Side-chain variation in a minibinder against topoisomerase II

The target was topoisomerase II from Gammaproteobacteria.

Target sequence: MKQFHFSISLTPQEFKLAYSGSVKHVIVLTDEGSRVQIPVMRLQPFLLPNGVFGRFRLIIDHNNKFVRLERL

Starting binder sequence: MSEFDKLFDEAREFMKNTLDEIEKEKGDKLSKESKEFVESFKEKLENRPDIIFLYDEDDEPKEGTPADFKKFVKAIKKNFPKKFLEFLLSQ

This is the structural model for those sequences.
Amino acid sequence: MKQFHFSISLTPQEFKLAYSGSVKHVIVLTDEGSRVQIPVMRLQPFLLPNGVFGRFRLIIDHNNKFVRLERL
Amino acid sequence: MSEFDKLFDEAREFMKNTLDEIEKEKGDKLSKESKEFVESFKEKLENRPDIIFLYDEDDEPKEGTPADFKKFVKAIKKNFPKKFLEFLLSQ
Repeated sequence: MKQFHFSISLTPQEFKLAYSGSVKHVIVLTDEGSRVQIPVMRLQPFLLPNGVFGRFRLIIDHNNKFVRLERL
Repeated sequence: MSEFDKLFDEAREFMKNTLDEIEKEKGDKLSKESKEFVESFKEKLENRPDIIFLYDEDDEPKEGTPADFKKFVKAIKKNFPKKFLEFLLSQ
């Protein structure tokens, strides 16, 4: 299992943009030095009235398959 | 500068230039809210290089590669201008 730690800072308008189909992913530079690709829809459970903000952990297996995304 | 960083900058610069063209060509058709969003989005492109929106058809989080990012840059150049403008006008 690989883990990546990073910050997300998305406003409600930026989140709406993803739903329009104009932009579907964020690319984030992680604390580990890698860049990870996160579909904006996977951040929906964390959406509050002011957007998605905070520290997150992405867990993937050794085949680069998604396991889970956690808010820290 | 890595190949990934160069591609990231290329996509960011393209998106920034696109927003400038939209304001120049369509600014009188944008609502106040849309104009404010364009400015905040441009500011994010300059100040937060660790987060950028990309067009892609993949549906799962994963570790990115330069090959994936080349595909994303191509998709952004193809789709971002029209899709972003449609979003701005729908508000």

All structures, and all judgments of whether a mutation strengthened, weakened or preserved binding, were computed rather than measured.

1. P61T replaced a binder loop proline that lay against target P39, R42, L58 and F66. With it in place, the binder was predicted to roughly match the starting design, which remained the baseline. Threonine kept those contacts, reached target I38 and hydrogen-bonded to R42, suggesting that the proline ring was dispensable.

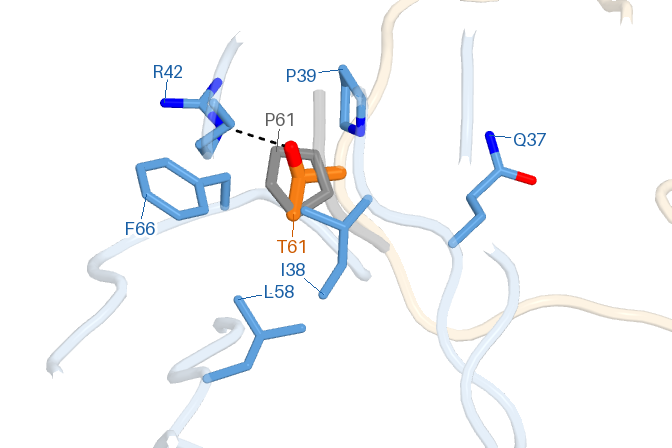
P61T, with the old side chain in gray, the new one in orange, and target Q37, I38, P39, R42, L58 and F66 in blue. These views use one predicted model apiece and draw its polar contacts as dashes; the discussion ignores those that don't recur across predictions.

2. D59E+E60T+P61L altered the same proline and two acidic loop neighbors, which grazed the target around P39. Put simply, the binder was expected to stick less tightly, and the mutations were dropped. L61 touched target I38, P39 and F66 but missed R42 and L58, so leucine may have fitted poorly, although its effect was not isolated.

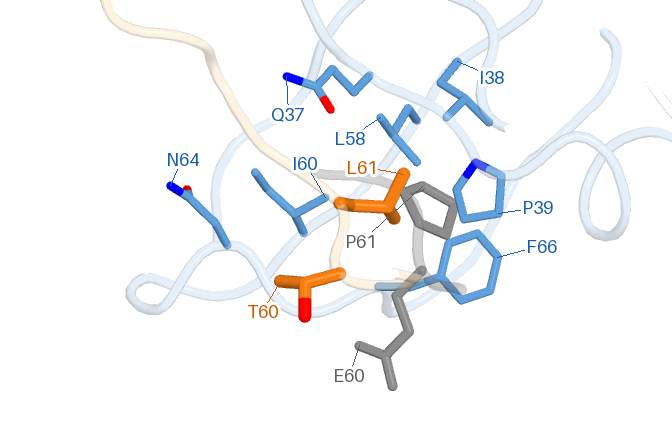
P61L and E60T beside target Q37, I38, P39, L58, I60, N64 and F66.

3. F53E+P61F changed the proline together with a strand phenylalanine that rested on target L10, E14, L17 and V26. The pair greatly weakened predicted affinity and was discarded. No reliable bound structure emerged. Placing a charge among hydrophobic residues and beside acidic target E14 was a plausible cause, though bulk at binder position 61 may have contributed.

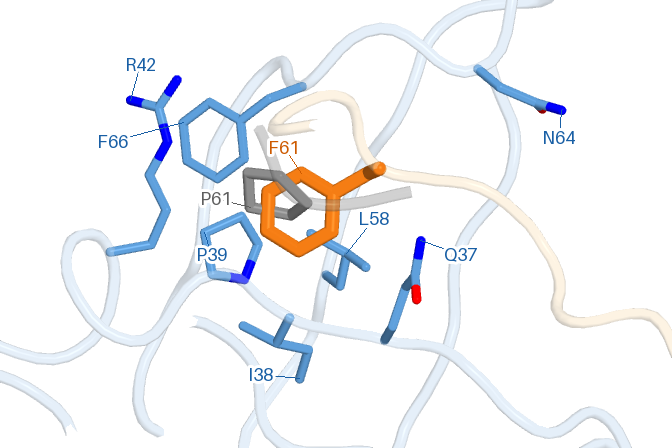
P61F near target I38, P39, R42, L58 and F66.

4. F8A+D56Q+F87M affected first-helix F8, loop D56 and third-helix F87, which respectively contacted target I27 and R35, H25, and K16 and L17. Modelled binding was impaired, so the baseline stood. The binder could not be placed with confidence, leaving the removal of two aromatic rings as only a tentative explanation.

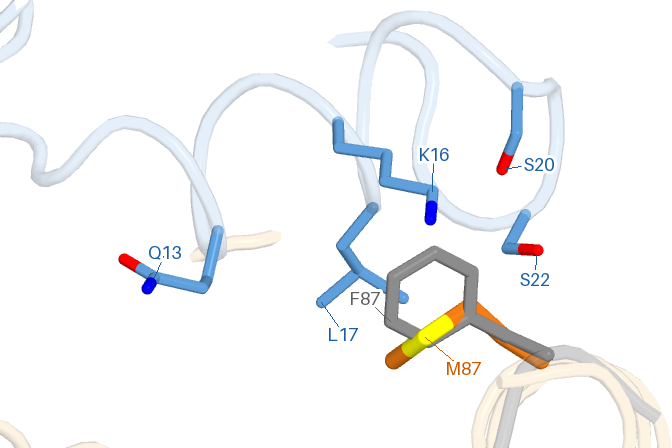
F87M with target Q13, K16, L17, S20 and S22.

5. F4V shortened a residue of the binder's first helix that leaned on target R35. Applied to the baseline, it was predicted to favor binding and was carried forward. Valine touched the same arginine, and the contacts did not explain the gain.

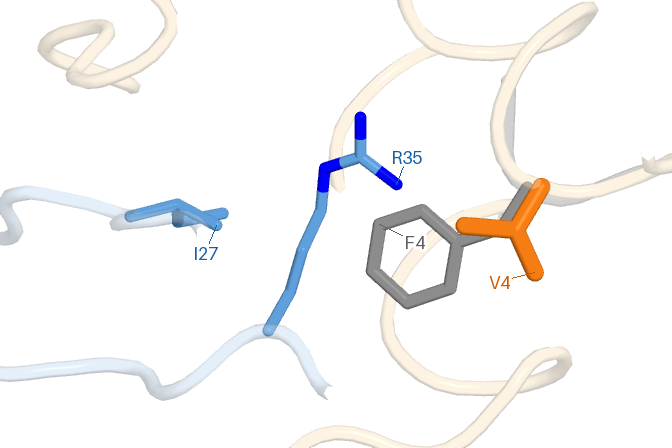
F4V next to target I27 and R35.

6. F8W+K62E enlarged the ring facing target I27 and R35 and reversed the charge of a loop lysine whose backbone paired with target Q37. Introducing them decreased computed affinity, and neither was kept. W8 retained its partners, but E62 lost the backbone bond and the binder shifted, drawing P61 away from target P39 and R42. Either mutation could have prompted this rearrangement.

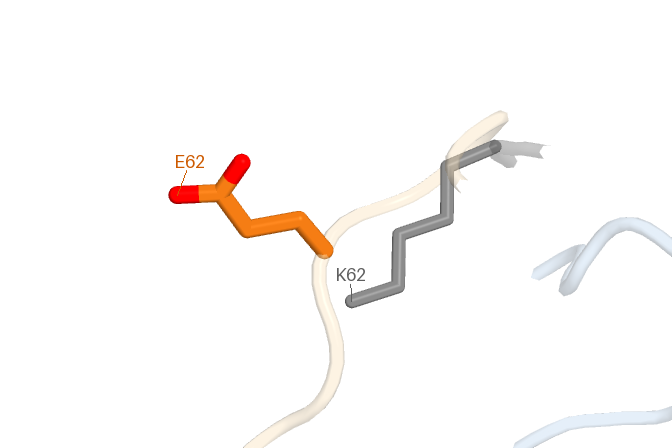
K62E, with the old binder laid onto the new pose and no target residue near enough to draw.

7. I52M+D56Y+E63Q changed strand residue I52, then against target L10, E14 and V23, and two loop residues. D56 brushed target K24, while E63 formed a salt bridge with target K2 and also contacted target F4, S34 and N64. With these in place, the binder was predicted to underperform the baseline by far and was set aside. M52 paired with the backbone of target I27, and Y56 met target H25. Q63 lost only the salt bridge, a possible but unisolated cause.

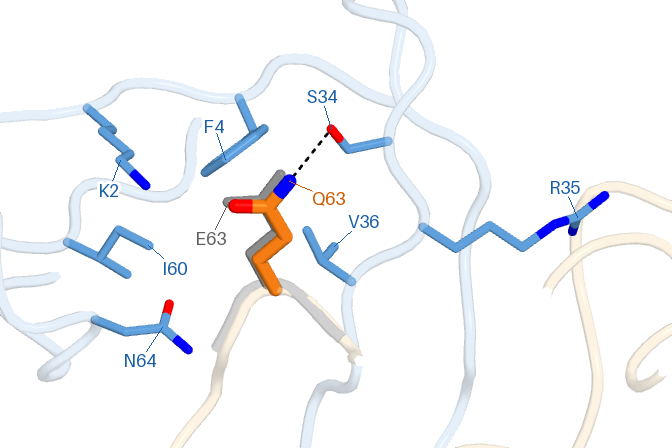
E63Q among target K2, F4, S34 and N64.

8. G64M added a side chain to a loop glycine that shared a backbone hydrogen bond with target R35. The binder was expected to stick about as before, so the baseline stayed. Methionine kept the bond and spread across target I27, R35, V36 and Q37. Binder V4 lost target R35 and binder F72 lost target Q37, perhaps offsetting the added packing.

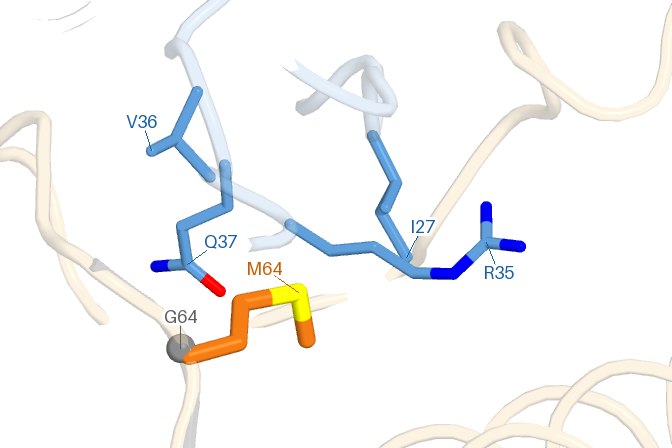
G64M alongside target I27, R35, V36 and Q37.

9. R48K+F53I+F87I replaced loop R48, which skimmed target S9, and two phenylalanines. In this baseline, F53 touched target I27 and bonded to the backbones of K24 and H25, while F87 lay on target K16 and L17. These mutations sharply weakened predicted affinity and were rejected. K48 had no lasting contact, I87 kept its partners, and I53 faced target L17, A18 and V23 without the backbone bonds. Disturbed strand pairing may have been partly responsible.

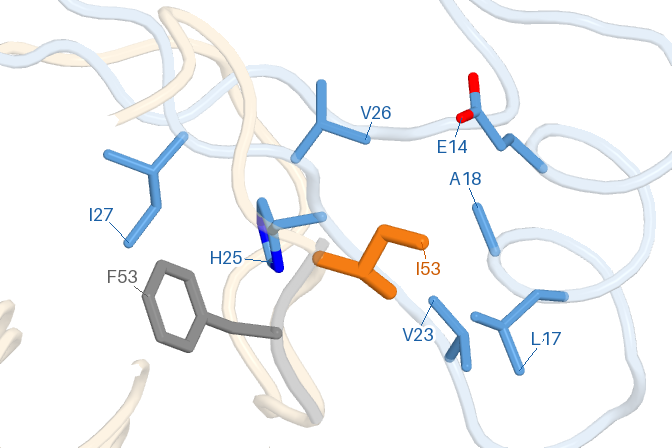
F53I with target E14, L17, A18, V23, H25, V26 and I27.

10. F41Q+Y55F+K83Q altered second-helix F41, loop Y55 and third-helix K83, which touched target L17, H25 and S22, respectively. Computed binding was impaired, and the baseline was retained. Q41 hydrogen-bonded to target E14, F55 moved onto target S22 and V23, and Q83 bonded to the S22 backbone. The new polar bonds, which compete with water, may not have repaid the hydrophobic contact lost with F41.

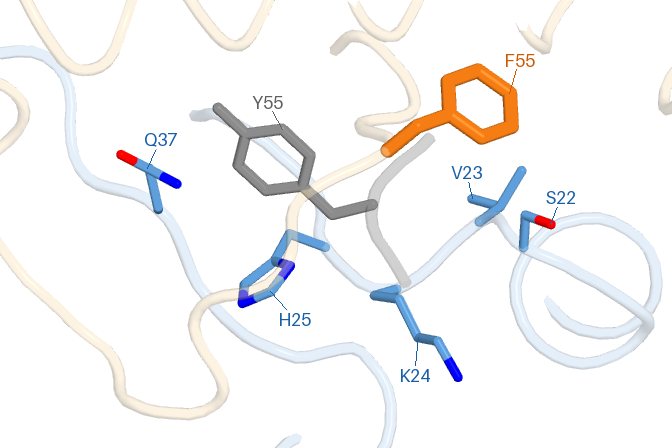
Y55F near target S22, V23, K24, H25 and Q37.

11. L54G+G64M+F72S combined methionine opposite target R35 with the trimming of strand L54, which contacted target S22 and V23, and third-helix F72, which contacted target I27 and Q37. Applied together, they favored modelled binding and gave the new baseline. G54 formed backbone bonds with target K24 and H25, and M64 covered target I27 and R35 through Q37, while S72 scarcely reached the target. Since G64M alone had been neutral, the gain apparently required at least one other mutation. Glycine may have eased strand pairing, or serine may have made room for methionine.

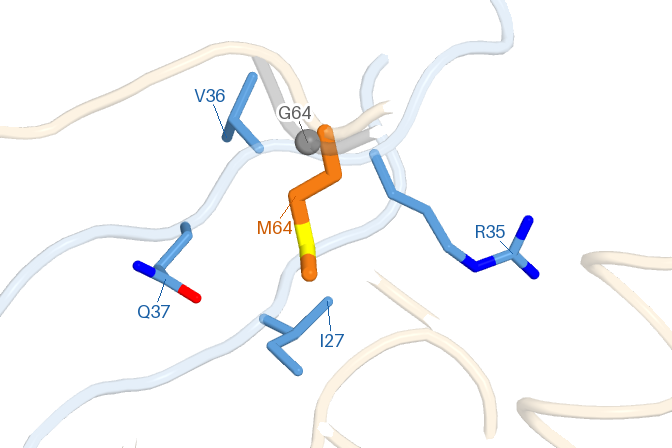
G64M in the combined design, with target I27, R35, V36 and Q37.

12. R48N+F69M replaced the loop arginine, now hydrogen-bonded to target S9, and a third-helix ring against target I27 and R35. Introducing the pair increased predicted affinity, and both joined the baseline. N48 made no persistent contact and M69 kept only I27, but binder F41, D50 and F87 gained contacts with target E14, L29 and S22, respectively. The benefit may therefore have come indirectly, through better seating of the binder.

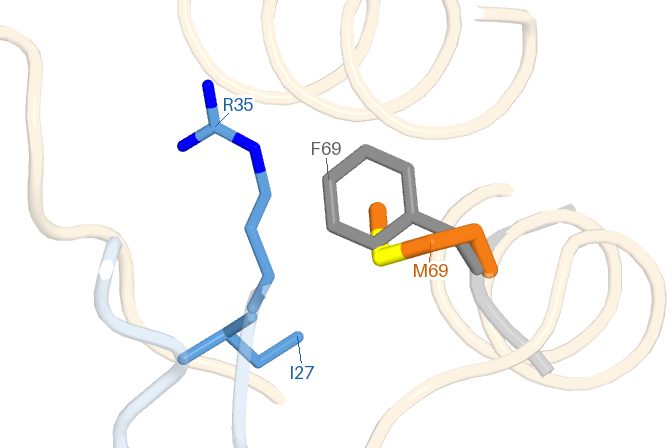
F69M beside target I27 and R35.

13. D5Y+D58M removed a first-helix aspartate salt-bridged to target R35 and a loop aspartate that grazed target Q37 and P39. With both in place, the binder was predicted to underperform the baseline and was not retained. Y5 rested on target L29 and R35, and M58 on target H25, Q37 and P39. This packing probably failed to compensate for the lost salt bridge.

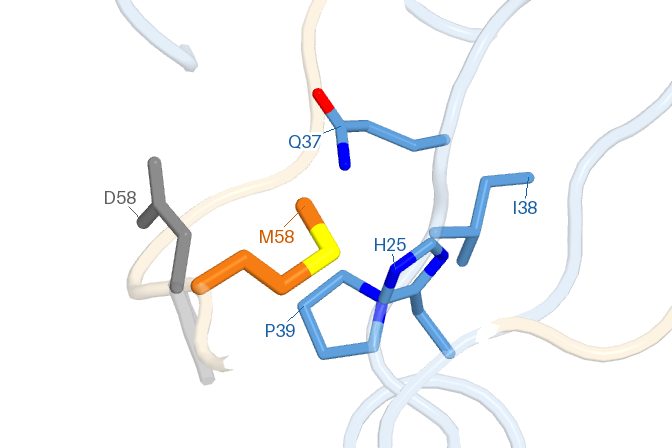
D58M with target H25, Q37, I38 and P39.

14. E39K+P61A changed a second-helix glutamate without a stable target partner and the proline nestled among target I38, P39, R42, L58 and F66. The binder was expected to hold about as tightly, leaving the baseline unchanged. Alanine kept only L58 and F66, but new backbone bonds from binder D58 and E60 to target Q37 suggested that the loop could adjust.

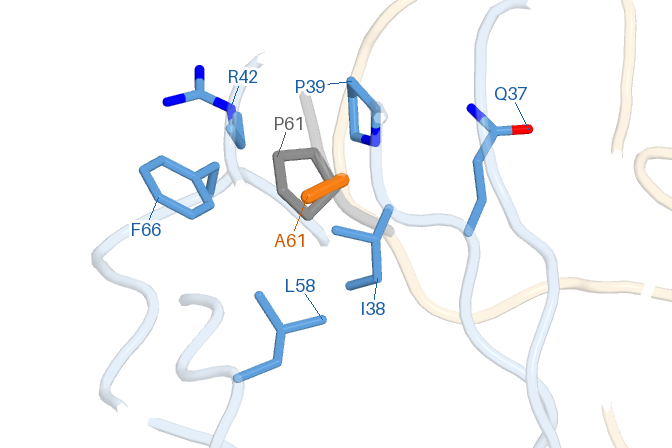
P61A among target Q37, I38, P39, R42, L58 and F66.

15. F8M+D58L exchanged the ring on target I27 and R35 and the aspartate lightly touching target Q37 and P39. The pair left predicted affinity essentially as it was and was not adopted. M8 kept only R35, while binder L58 engaged target H25, Q37, I38 and P39. A loss and a gain may have cancelled, or both mutations may have mattered little.

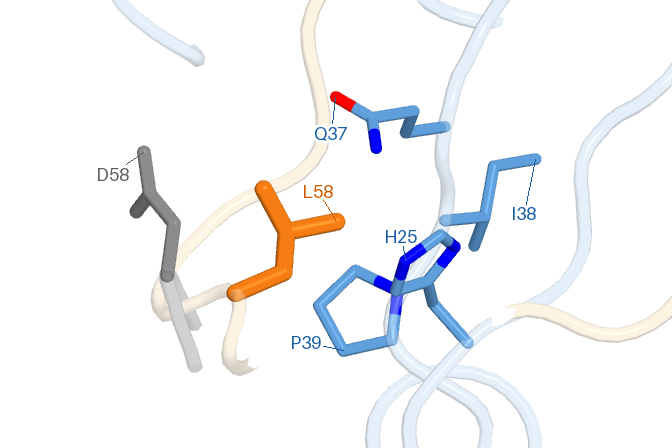
D58L near target H25, Q37, I38 and P39.

16. D59E+K83L lengthened a loop residue whose backbone bonded to target R42 and replaced the helical lysine lying on target S22. Modelled binding was preserved, and the baseline remained. E59 kept the bond, as might be expected of a backbone interaction. L83 only brushed target G21 and S22, suggesting that the lysine contact had contributed little.

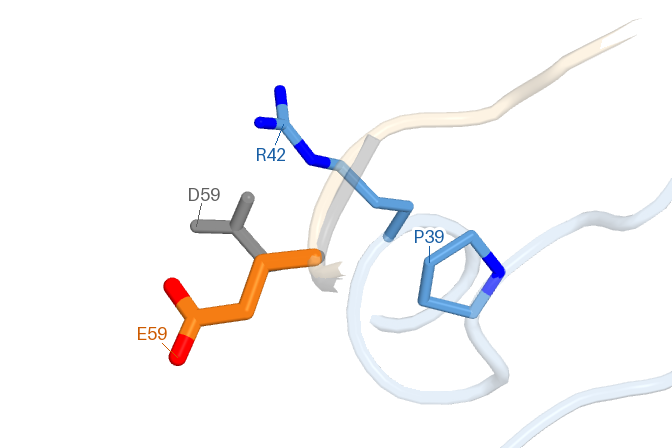
D59E beside target P39 and R42.

17. F8W+E57Q+E60K enlarged the ring against target I27 and R35 and replaced two loop glutamates, E57 salt-bridged to target K24 and E60 resting on target F66. Introducing them decreased computed affinity, so they were dropped. W8 additionally reached target V28, Q57 lost the salt bridge, and the K60 backbone bonded to target Q37. Either reduced negative charge near basic target residues or the bulk of tryptophan could have explained the decline.

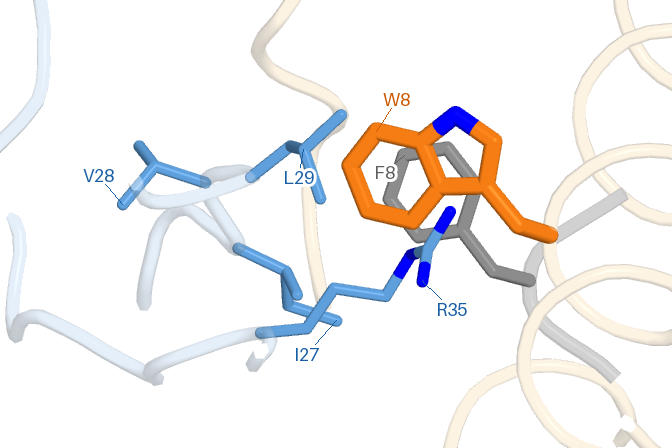
F8W with target I27, V28, L29 and R35.

Design 12 was the best overall. It carried F4V+R48N+L54G+G64M+F69M+F72S and was predicted to bind far better than the starting design, with a confidently modelled interface.

Final binder sequence: MSEVDKLFDEAREFMKNTLDEIEKEKGDKLSKESKEFVESFKEKLENNPDIIFGYDEDDEPKEMTPADMKKSVKAIKKNFPKKFLEFLLSQ

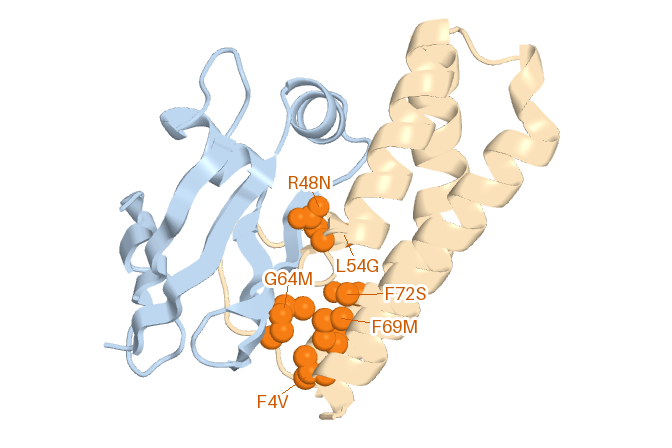
The whole final complex, with the target in pale blue, the binder in pale orange and side chains that differ from the start as orange spheres.

The predictions favored backbone pairing of binder positions 50, 52 and 54 with the target strand from K24 to L29, and of positions 62 and 64 with target Q37 and R35. The best design kept phenylalanines at 37, 41, 53, 84 and 87 around target E14 and L17. It also kept complementary charges, with binder D5, K44, E57 and E63 facing target R35, E14, K24 and K2, respectively. Valine was preferred to phenylalanine at binder position 4, whereas G54, M64 and S72 were favored as a group, and N48 and M69 as a pair. Position 61 tolerated proline, threonine or alanine, and position 8 phenylalanine or, alongside D58L, methionine.

The predictions disfavored designs that replaced binder F41, F53 or F87, removed the charge at 5, 57 or 63, reversed it at 62, or placed alanine or tryptophan at 8 or leucine or phenylalanine at 61. Each of these mutations came with others, so their individual costs remained inferences.